The target was a bacterial SRPBCC family protein.

Target sequence: MAHYTEKTITVNLPADKIWQVLDDFSSVERFAATIQSSPIIGDITSGLGTKRKCTFHDGSSLVEEIIEYRQNEKIALRLSDYTLPLKSMQAEIKVTAIDDKQSELFMSTEFEVKAGPLGWLLGQFLMRPMMKSVFKNQLAGLAYHCATGRQIDKKMPAKEELTDWVIG

Starting minibinder: SLRELILRLIRRLRNPRIRRIFLQIVNHAFYNMDHEDFDDDDDDDDDDDEENRRRFRRRMEEFLLRLVRFLLRLEQ

Co-folded model of the target and the binder:
């Protein structure tokens, strides 16, 4: 059985500024605190079919491939080659303008864990809530990086540094 | 510590595939909880962020302890 979680936040940034960062598919290492590196792999460097190798600070890794691309709107990802015991994983990120100063950021995942009932319990009650928190931090980090140009390595900025950009 | 107890109990599981998968997931989760500000995402903005992180960690650890104890009973 697949697990699903999503997170939406509102940010004080115009959608096109956010999209410029997302459109550089290697940029996730600059705004996602959990990700140590995310280089592009293969010959496609932008748009549909682009792949990045995401290595997390704990040494785990996976590959993300763009399987749906709607410029200025949406990227859908298939994940593969994960070192964790997953059967499947897909993700989606969307940017929607609220007005010329504010945007809504959305991220979701659907995933399935190996090992039958144990995997289901771990997926539902441990991994799913952790993923939701990761998404909140990734979206907040994206806003911070877009607004300030500063990079996030292992630790999110203090809440006070985020409140100018992240409404909730 | 509760994490050390959880890991010790997982290592007592006799099924090697279950033990390996459980350890992989739990080690990943514990690493991230130590190095990342995880909490329930709620919107209660005036809550102490450190208290929220501690509550999240406690909930996850209590779940893991109950689960591993249940699995050990099943192997008996």
């Amino acid at each position: 059985m697949a697990h699903y979680t999503e997170k939406t936040i509102t940010v004080n940034l115009p959608a096109d500024k956010i999209w410029q960062v997302l459109d550089d598919f290697s940029s996730v290492e600059r705004f996602a605190a959990t990700i140590q590196s995310s280089p592009i792999i293969g010959d496609i460097t932008s748009g549909l079919g682009t792949k990045r190798k995401c290595t997390f600070h704990d040494g785990s890794s996976l590959v993300e491939e763009i399987i749906e691309y709607r410029q200025n709107e949406k990227i859908a990802l298939r994940l593969s080659d994960y070192t964790l015991p997953l059967k499947s994983m897909q993700a989606e990120i969307k940017v929607t303008a609220i007005d010329d100063k504010q945007s809504e950021l959305f991220m979701s995942t659907e995933f399935e864990v190996k090992a039958g009932p144990l995997g289901w319990l771990l997926g539902q009650f441990l991994m799913r809530p952790m993923m939701k928190s990761v998404f909140k931090n990734q979206l907040a980090g994206l806003a911070y990086h877009c607004a300030t140009g500063r990079q996030i390595d292992k630790k999110m900025p203090a809440k006070e540094e985020l409140t100018d950009w992240v409404i909730g | 510590s509760l994490r050390e107890l959880i890991l010790r109990l997982i290592r007592r599981l006799r099924n090697p595939r279950i033990r390996r998968i459980f350890l992989q997931i739990v080690n990943h989760a514990f690493y991230n909880m130590d190095h990342e500000d995880f909490d329930d995402d709620d919107d209660d903005d005036d809550d102490d962020d450190e208290e929220n992180r501690r509550r999240f960690r406690r909930r996850m650890e209590e779940f893991l302890l109950r689960l591993v104890r249940f699995l050990l009973r099943l192997e008996q």

Every structure and outcome here was computed, and none was confirmed by experiment.

The first step paired R17E with Y31F, and I'd call it a winner for predicted binding. On the binder's second helix, Tyr31 had rested against target His57 and Asp58 and hydrogen-bonded to the His57 backbone. Phe31 gave up that bond but kept the packing, suggesting that the ring mattered more than the hydroxyl. Binder Arg17 had only grazed target Lys114 and Ala115, and Glu17 made no lasting contact. The contacts didn't explain the gain, but both swaps went into the current lead.

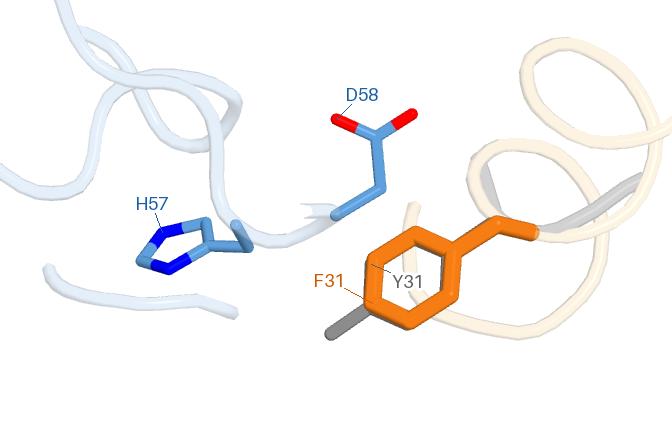
Y31F beside target His57 and Asp58, with the old side chain gray, the new one orange and target residues blue. Only one of the repeated predictions is pictured each time, with dashes for its possible hydrogen bonds; the text counts only contacts that most of the models share.

Introduced together, I25V, A29V and F31T were a large setback for predicted binding. Binder Ile25 had touched target Pro85, Leu122 and Met127, Ala29 had faced target Leu126 and Met130, and Phe31 had covered target His57 and Asp58. The variant couldn't be placed reliably, so there were no new contacts to inspect. Crowding at position 29 and losing the ring at 31 were both plausible causes.

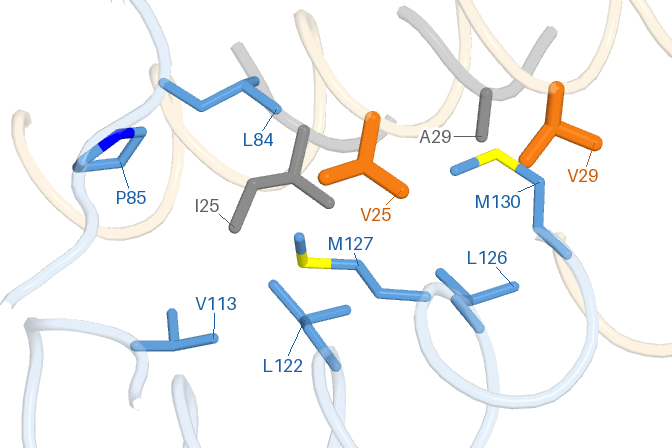
I25V and A29V among target Pro85, Leu122, Leu126, Met127 and Met130.

With I21V, I25V and D39Y, the complex was predicted to bind more tightly than the current lead. Both valines kept the isoleucines' partners with one carbon less: target Pro85 and Ala115 for Val21, and target Pro85, Leu122 and Met127 for Val25. In the binder's loop, Tyr39 traded a salt bridge with target Lys136 for packing against it, while keeping a backbone hydrogen bond to target Ser133. All three swaps were carried forward, and I25V now looked unlikely to have caused the previous loss alone.

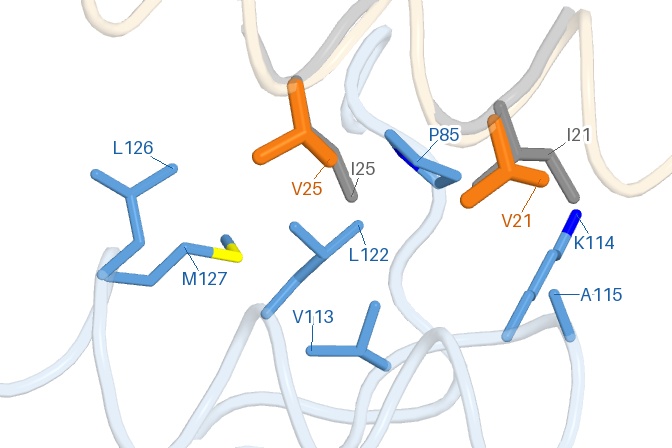
I21V and I25V near target Pro85, Ala115, Leu122 and Met127.

Our model estimated that I18V, A29M and F56Y sharply diminished binding. Binder Ile18 had leaned on target Leu118, and binder Phe56, on the third helix, had covered target Pro129 and Met130. No trustworthy pose emerged. Ala29 had again been enlarged beside target Leu126 and Met130, hinting at limited room, though a shorter side chain at 18 or a hydroxyl at 56 could also have hurt.

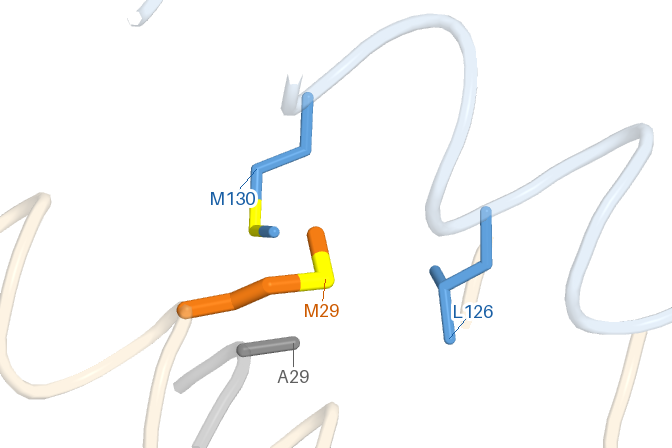
A29M beside target Leu126 and Met130.

So here's the deal with the D49S and L71M variant: it was predicted to bind about the same. Binder Ser49 lost the salt bridge to target Lys159, while Met71 settled against target Leu118, which Leu71 had only brushed. Binder Leu67 also picked up target Leu121. Extra packing may have offset the missing charge pair, or neither mattered much. The current lead stayed.

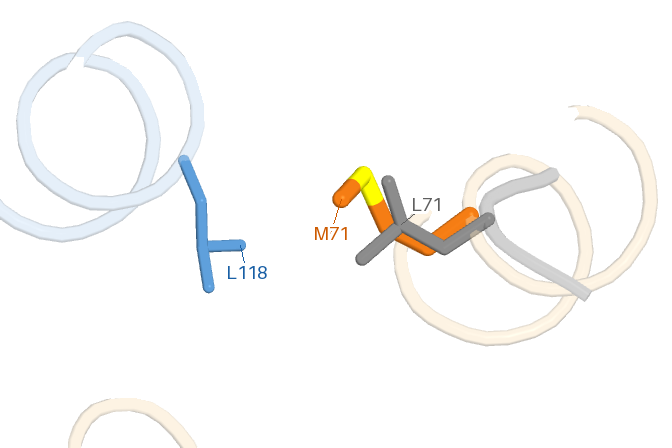
L71M next to target Leu118.

Had the binder taken on V25S, F38V and M60H, the expected result would have been a large loss of binding. All three sites had made hydrophobic contacts: Val25 with target Pro85, Leu122 and Met127, Phe38 with target Met130 and Val134 alongside Ser133, and Met60 with target Leu126. No convincing complex was predicted. Smaller or more polar side chains probably suited this greasy surface poorly, but I couldn't single one out.

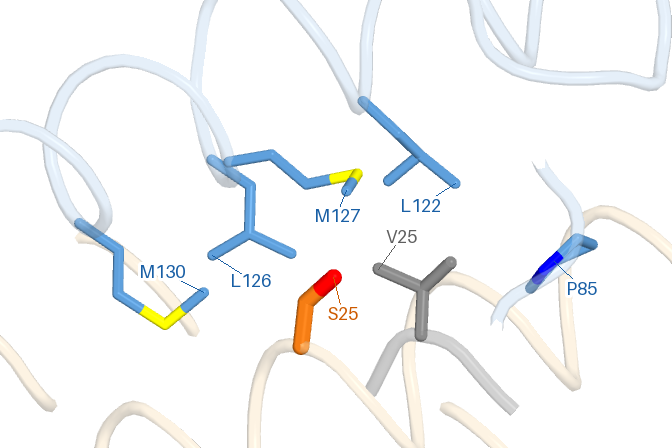
V25S among target Pro85, Leu122, Leu126, Met127 and Met130.

I'd call the next step, E36L with D49E, a winner for modelled binding. In the binder's loop, Glu36 had sat against target Thr34, whereas Leu36 lay on target Ser133, Val134 and Asn137, plausibly burying more nonpolar surface. Binder Glu49 kept the salt bridge to target Lys159 and, being a carbon longer, also packed against it. Elsewhere, binder His28 gained contact with target Phe56 and a hydrogen bond to target Ser60, and binder Phe31 reached target Thr34, although binder Ala29, Phe38 and Tyr39 each shed some packing. Both swaps joined the current lead.

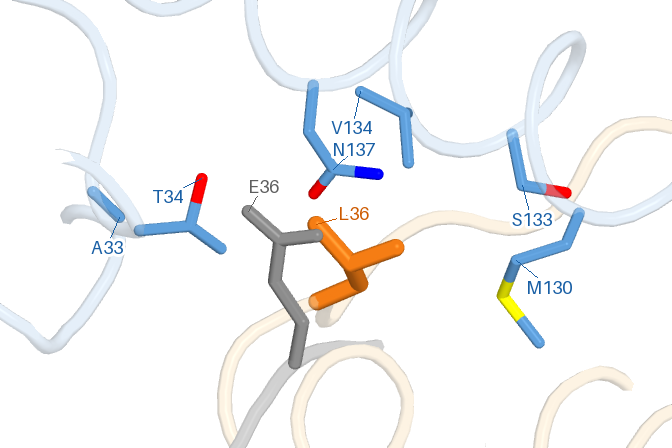
E36L with target Thr34, Ser133, Val134 and Asn137.

Introduced into this binder, H35T and M60H were a setback for predicted binding. Binder His35 had packed against target Thr34 and Lys154, while Thr35 only skimmed target Ala33 and Lys154. Binder His60 kept methionine's contacts with target Leu126 and Pro129 and even added a hydrogen bond to the backbone of target Phe125. That bond may not have repaid the cost of taking a polar ring out of water.

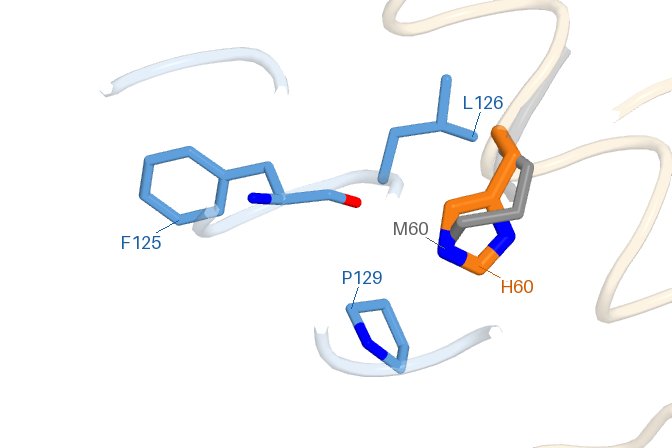
M60H beside target Phe125, Leu126 and Pro129.

The variant with L2R and M60H was modelled as binding less tightly than the current lead. Position 2, on the binder's first helix, had no stable target contact either way, and His60 made the same contacts as in the previous step. That pointed toward M60H as the shared problem, with flexible, nonpolar methionine the better fit, although an indirect effect of Arg2 remained possible.

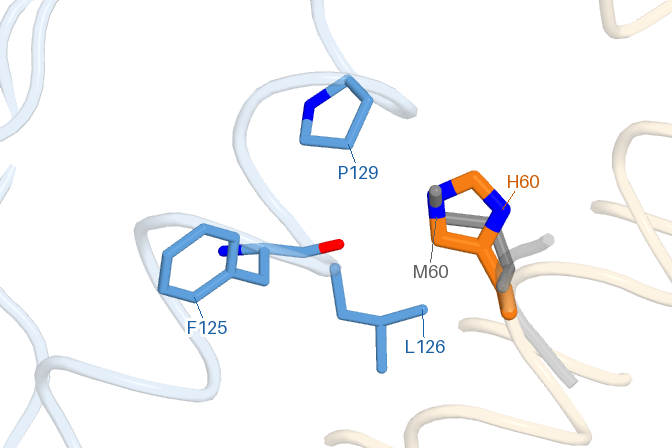
M60H with target Phe125, Leu126 and Pro129 around it.

Our model estimated that F31L, F38V and F63D greatly weakened binding. Binder Phe31 had spanned target Thr34, Phe56, His57 and Asp58, but Leu31 held only Asp58. Binder Phe38 had by now nestled among target Lys136, Asn137, Met156, Lys159 and Leu162, whereas Val38 hardly reached Asn137. Binder Asp63 lost phenylalanine's contact with target Phe125. Each missing ring left surface uncovered, so any of them could have contributed.

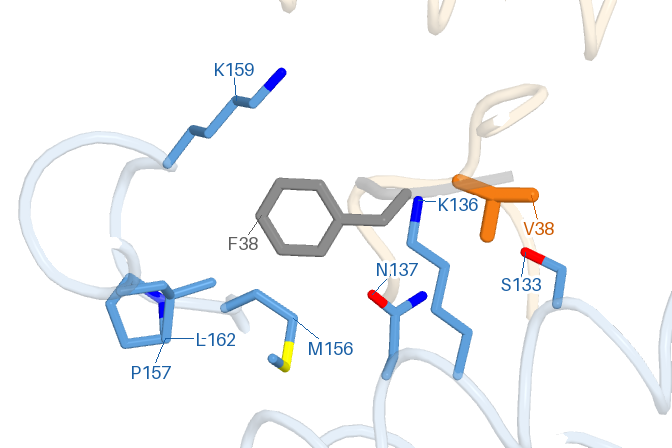
F38V among target Lys136, Asn137, Met156, Lys159 and Leu162.

Here's the deal with Q24L, L36F and D37E: predicted binding came out about the same, and the current lead stood. Binder Leu24 stayed on target Pro85, and Glu37 kept the backbone hydrogen bond to target Asn137 while losing target Met156. Binder Phe36 left leucine's site for target Ala33, Thr34, His57 and Lys154. The contacts that binder His28 and Phe31 had gained alongside E36L and D49E disappeared, which suggested that those weren't essential.

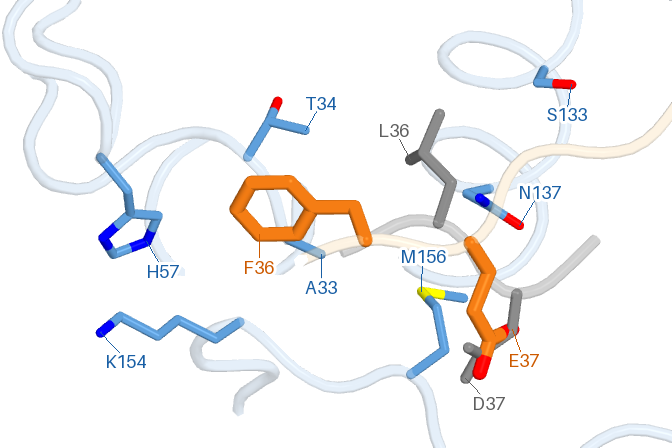
L36F and D37E near target Ala33, Thr34, His57, Asn137, Lys154 and Met156.

Had the binder adopted F31N, M33A and F56V, the computed result would have been a steep loss of binding. Asn31, like leucine before it, retained only target Asp58. Binder Met33 had touched target Met130, and binder Phe56 had covered target Pro129 and Met130, but neither smaller replacement held on to the target. My reading was that too much packing had been stripped from both patches.

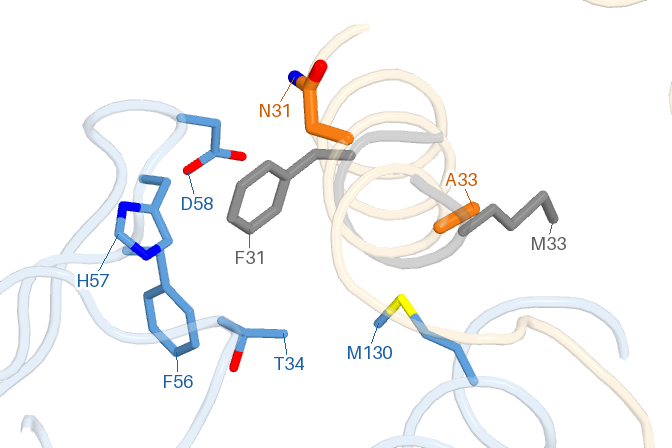
F31N and M33A with target Thr34, Phe56, His57, Asp58 and Met130.

With V21I and F56E, the complex was predicted to be far weaker than the current lead's. Binder Ile21 kept target Pro85 but lost Ala115, and Glu56 let go of target Pro129 and Met130. Binder Met33 and Phe38 lost contacts too. Since earlier leads had accommodated Ile21, I suspected F56E, which put a charge opposite a nonpolar patch.

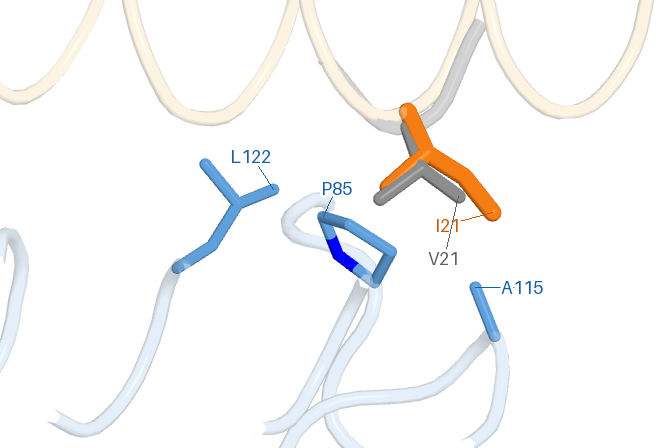
V21I near target Pro85, Ala115 and Leu122.

By our model's estimate, F22V, D37V and L64K cut binding severely. Binder Val22 still reached target Leu118 and Leu122, but Val37 lost the backbone hydrogen bond to target Asn137, and Lys64 abandoned leucine's contact with target Leu126. The whole pose shifted, bringing binder Glu49 near the like charge of target Glu160. Lysine seemed a poor match for a hydrophobic site, though the shift made blame hard to assign.

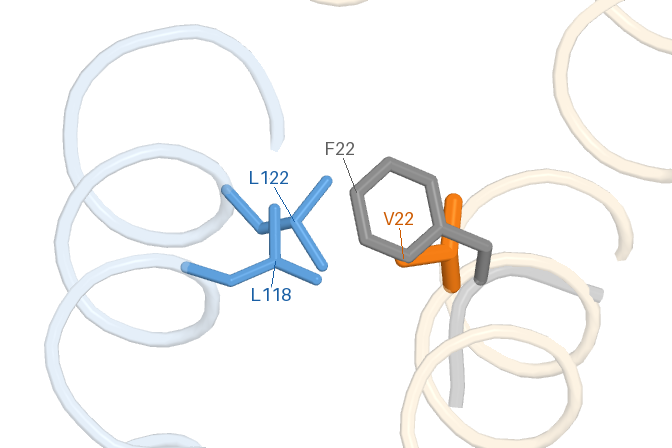
F22V beside target Leu118 and Leu122.

The deal with F31L, E49Q and M60F was much worse predicted binding. Binder Leu31 again kept only target Asp58. Gln49 still touched target Lys159 but had no charge for a salt bridge, and Phe60 held target Leu126 while losing Pro129. Binder Asp37 also lost its backbone hydrogen bond to target Asn137. Staying hydrophobic at 31 and 60 had not preserved the packing, so shape probably counted too.

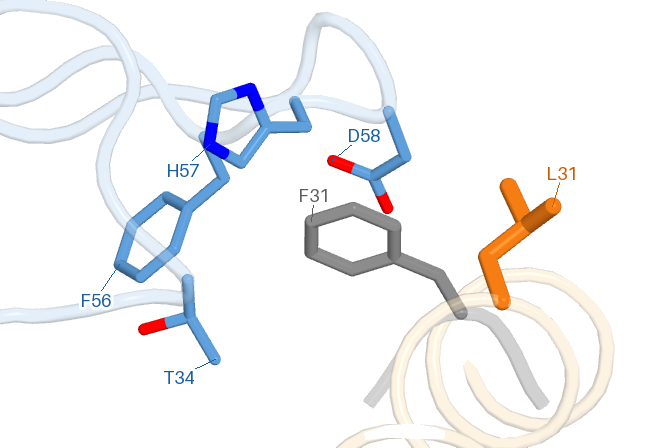
F31L beside target Thr34, Phe56, His57 and Asp58.

I'd call A29F with Y39K a heavy loser for predicted binding. Binder Phe29 added target Met130 to alanine's contact with Leu126, while nearby contacts rearranged, possibly to make room. Binder Lys39 only brushed target Ser133 and Lys136, where Tyr39 had supplied packing and a backbone hydrogen bond, respectively. Bulk at 29, a positive charge near target Lys136, or both could have been responsible.

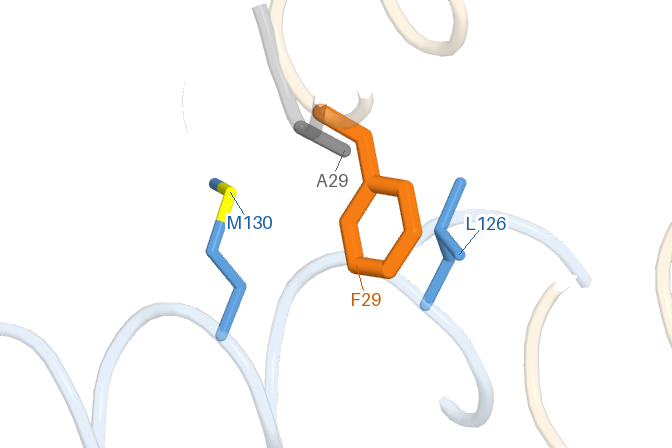
A29F next to target Leu126 and Met130.

Introduced as a pair, A29E and L64F were a major setback for modelled binding. Binder Ala29 and Leu64 had both touched target Leu126, and the variant had no dependable pose. Two larger side chains, one of them charged, may have overcrowded that hydrophobic spot, in keeping with the earlier swaps at position 29.

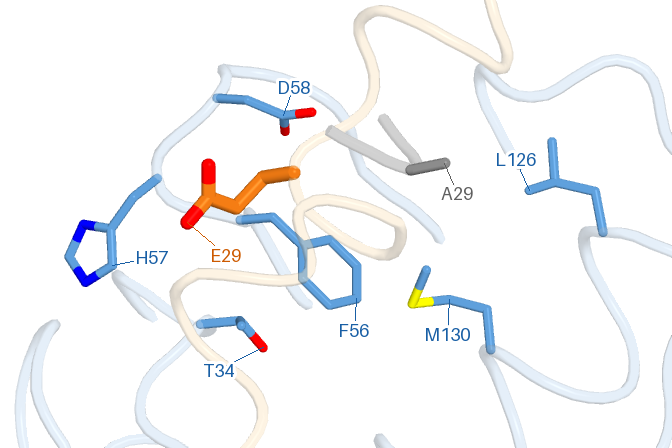
A29E overlaid on the current lead's pose, with target residues including Phe56, Leu126 and Met130.

Had the binder taken on E17D and F56S, binding would have dropped a long way, according to the prediction. Binder Glu17 had only grazed target Ala115, so Asp17 gave up little by losing touch. Binder Ser56 lost the ring's packing against target Pro129 and Met130, as valine and glutamate had, making F56S the likelier cause.

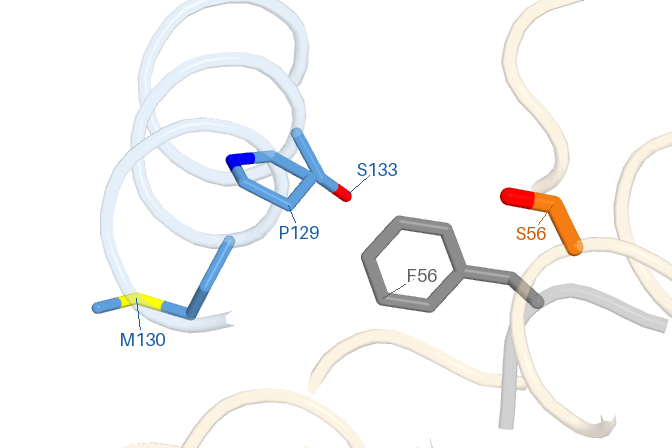
F56S near target Pro129, Met130 and Ser133.

The best design overall came from the seventh step and carried R17E, I21V, I25V, Y31F, E36L, D39Y and D49E. It was predicted to bind far better than the start, with a confidently modelled interface.

Final sequence: SLRELILRLIRRLRNPEIRRVFLQVVNHAFFNMDHLDFYDDDDDDDDDEEENRRRFRRRMEEFLLRLVRFLLRLEQ

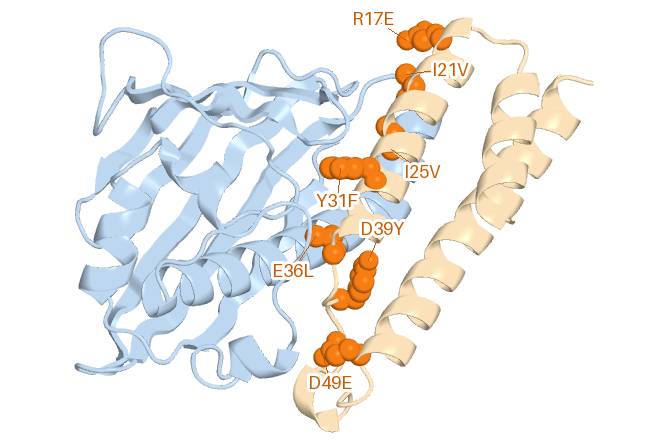
The whole final complex, with the target pale blue, the binder pale orange and side chains that differ from the start as orange spheres.

For this target, the predictions favored a nonpolar face against target Pro85 and the helical stretch from Leu118 to Met130. Binder Ile18, Val21, Phe22, Val25, Ala29 and Met33 supplied it from the second helix, and Phe56, Met60, Phe63, Leu64, Leu67 and Leu71 from the third. The most consistent preferences on the binder were a small residue at 29, phenylalanine at 56, methionine at 60, and an aromatic ring at 31 against target His57 and Asp58. Nearby, binder His28 hydrogen-bonded to target Asp58 and Ser60.

In the binder's loop, the predictions favored leucine or phenylalanine at 36, phenylalanine at 38 and tyrosine at 39, with backbone hydrogen bonds to target Lys136 and Asn137. Acidic binder residues met target lysines: Asp40 with Lys7 and Lys132, Asp43 with Lys136, and Glu49 with Lys159, though a charge at 49 looked dispensable in one step.

The predictions disfavored enlarging binder Ala29, removing the rings at 31, 38 or 56, and putting polar or charged side chains on the hydrophobic face. Because swaps always came in groups, these preferences were inferences, firmest where several steps agreed.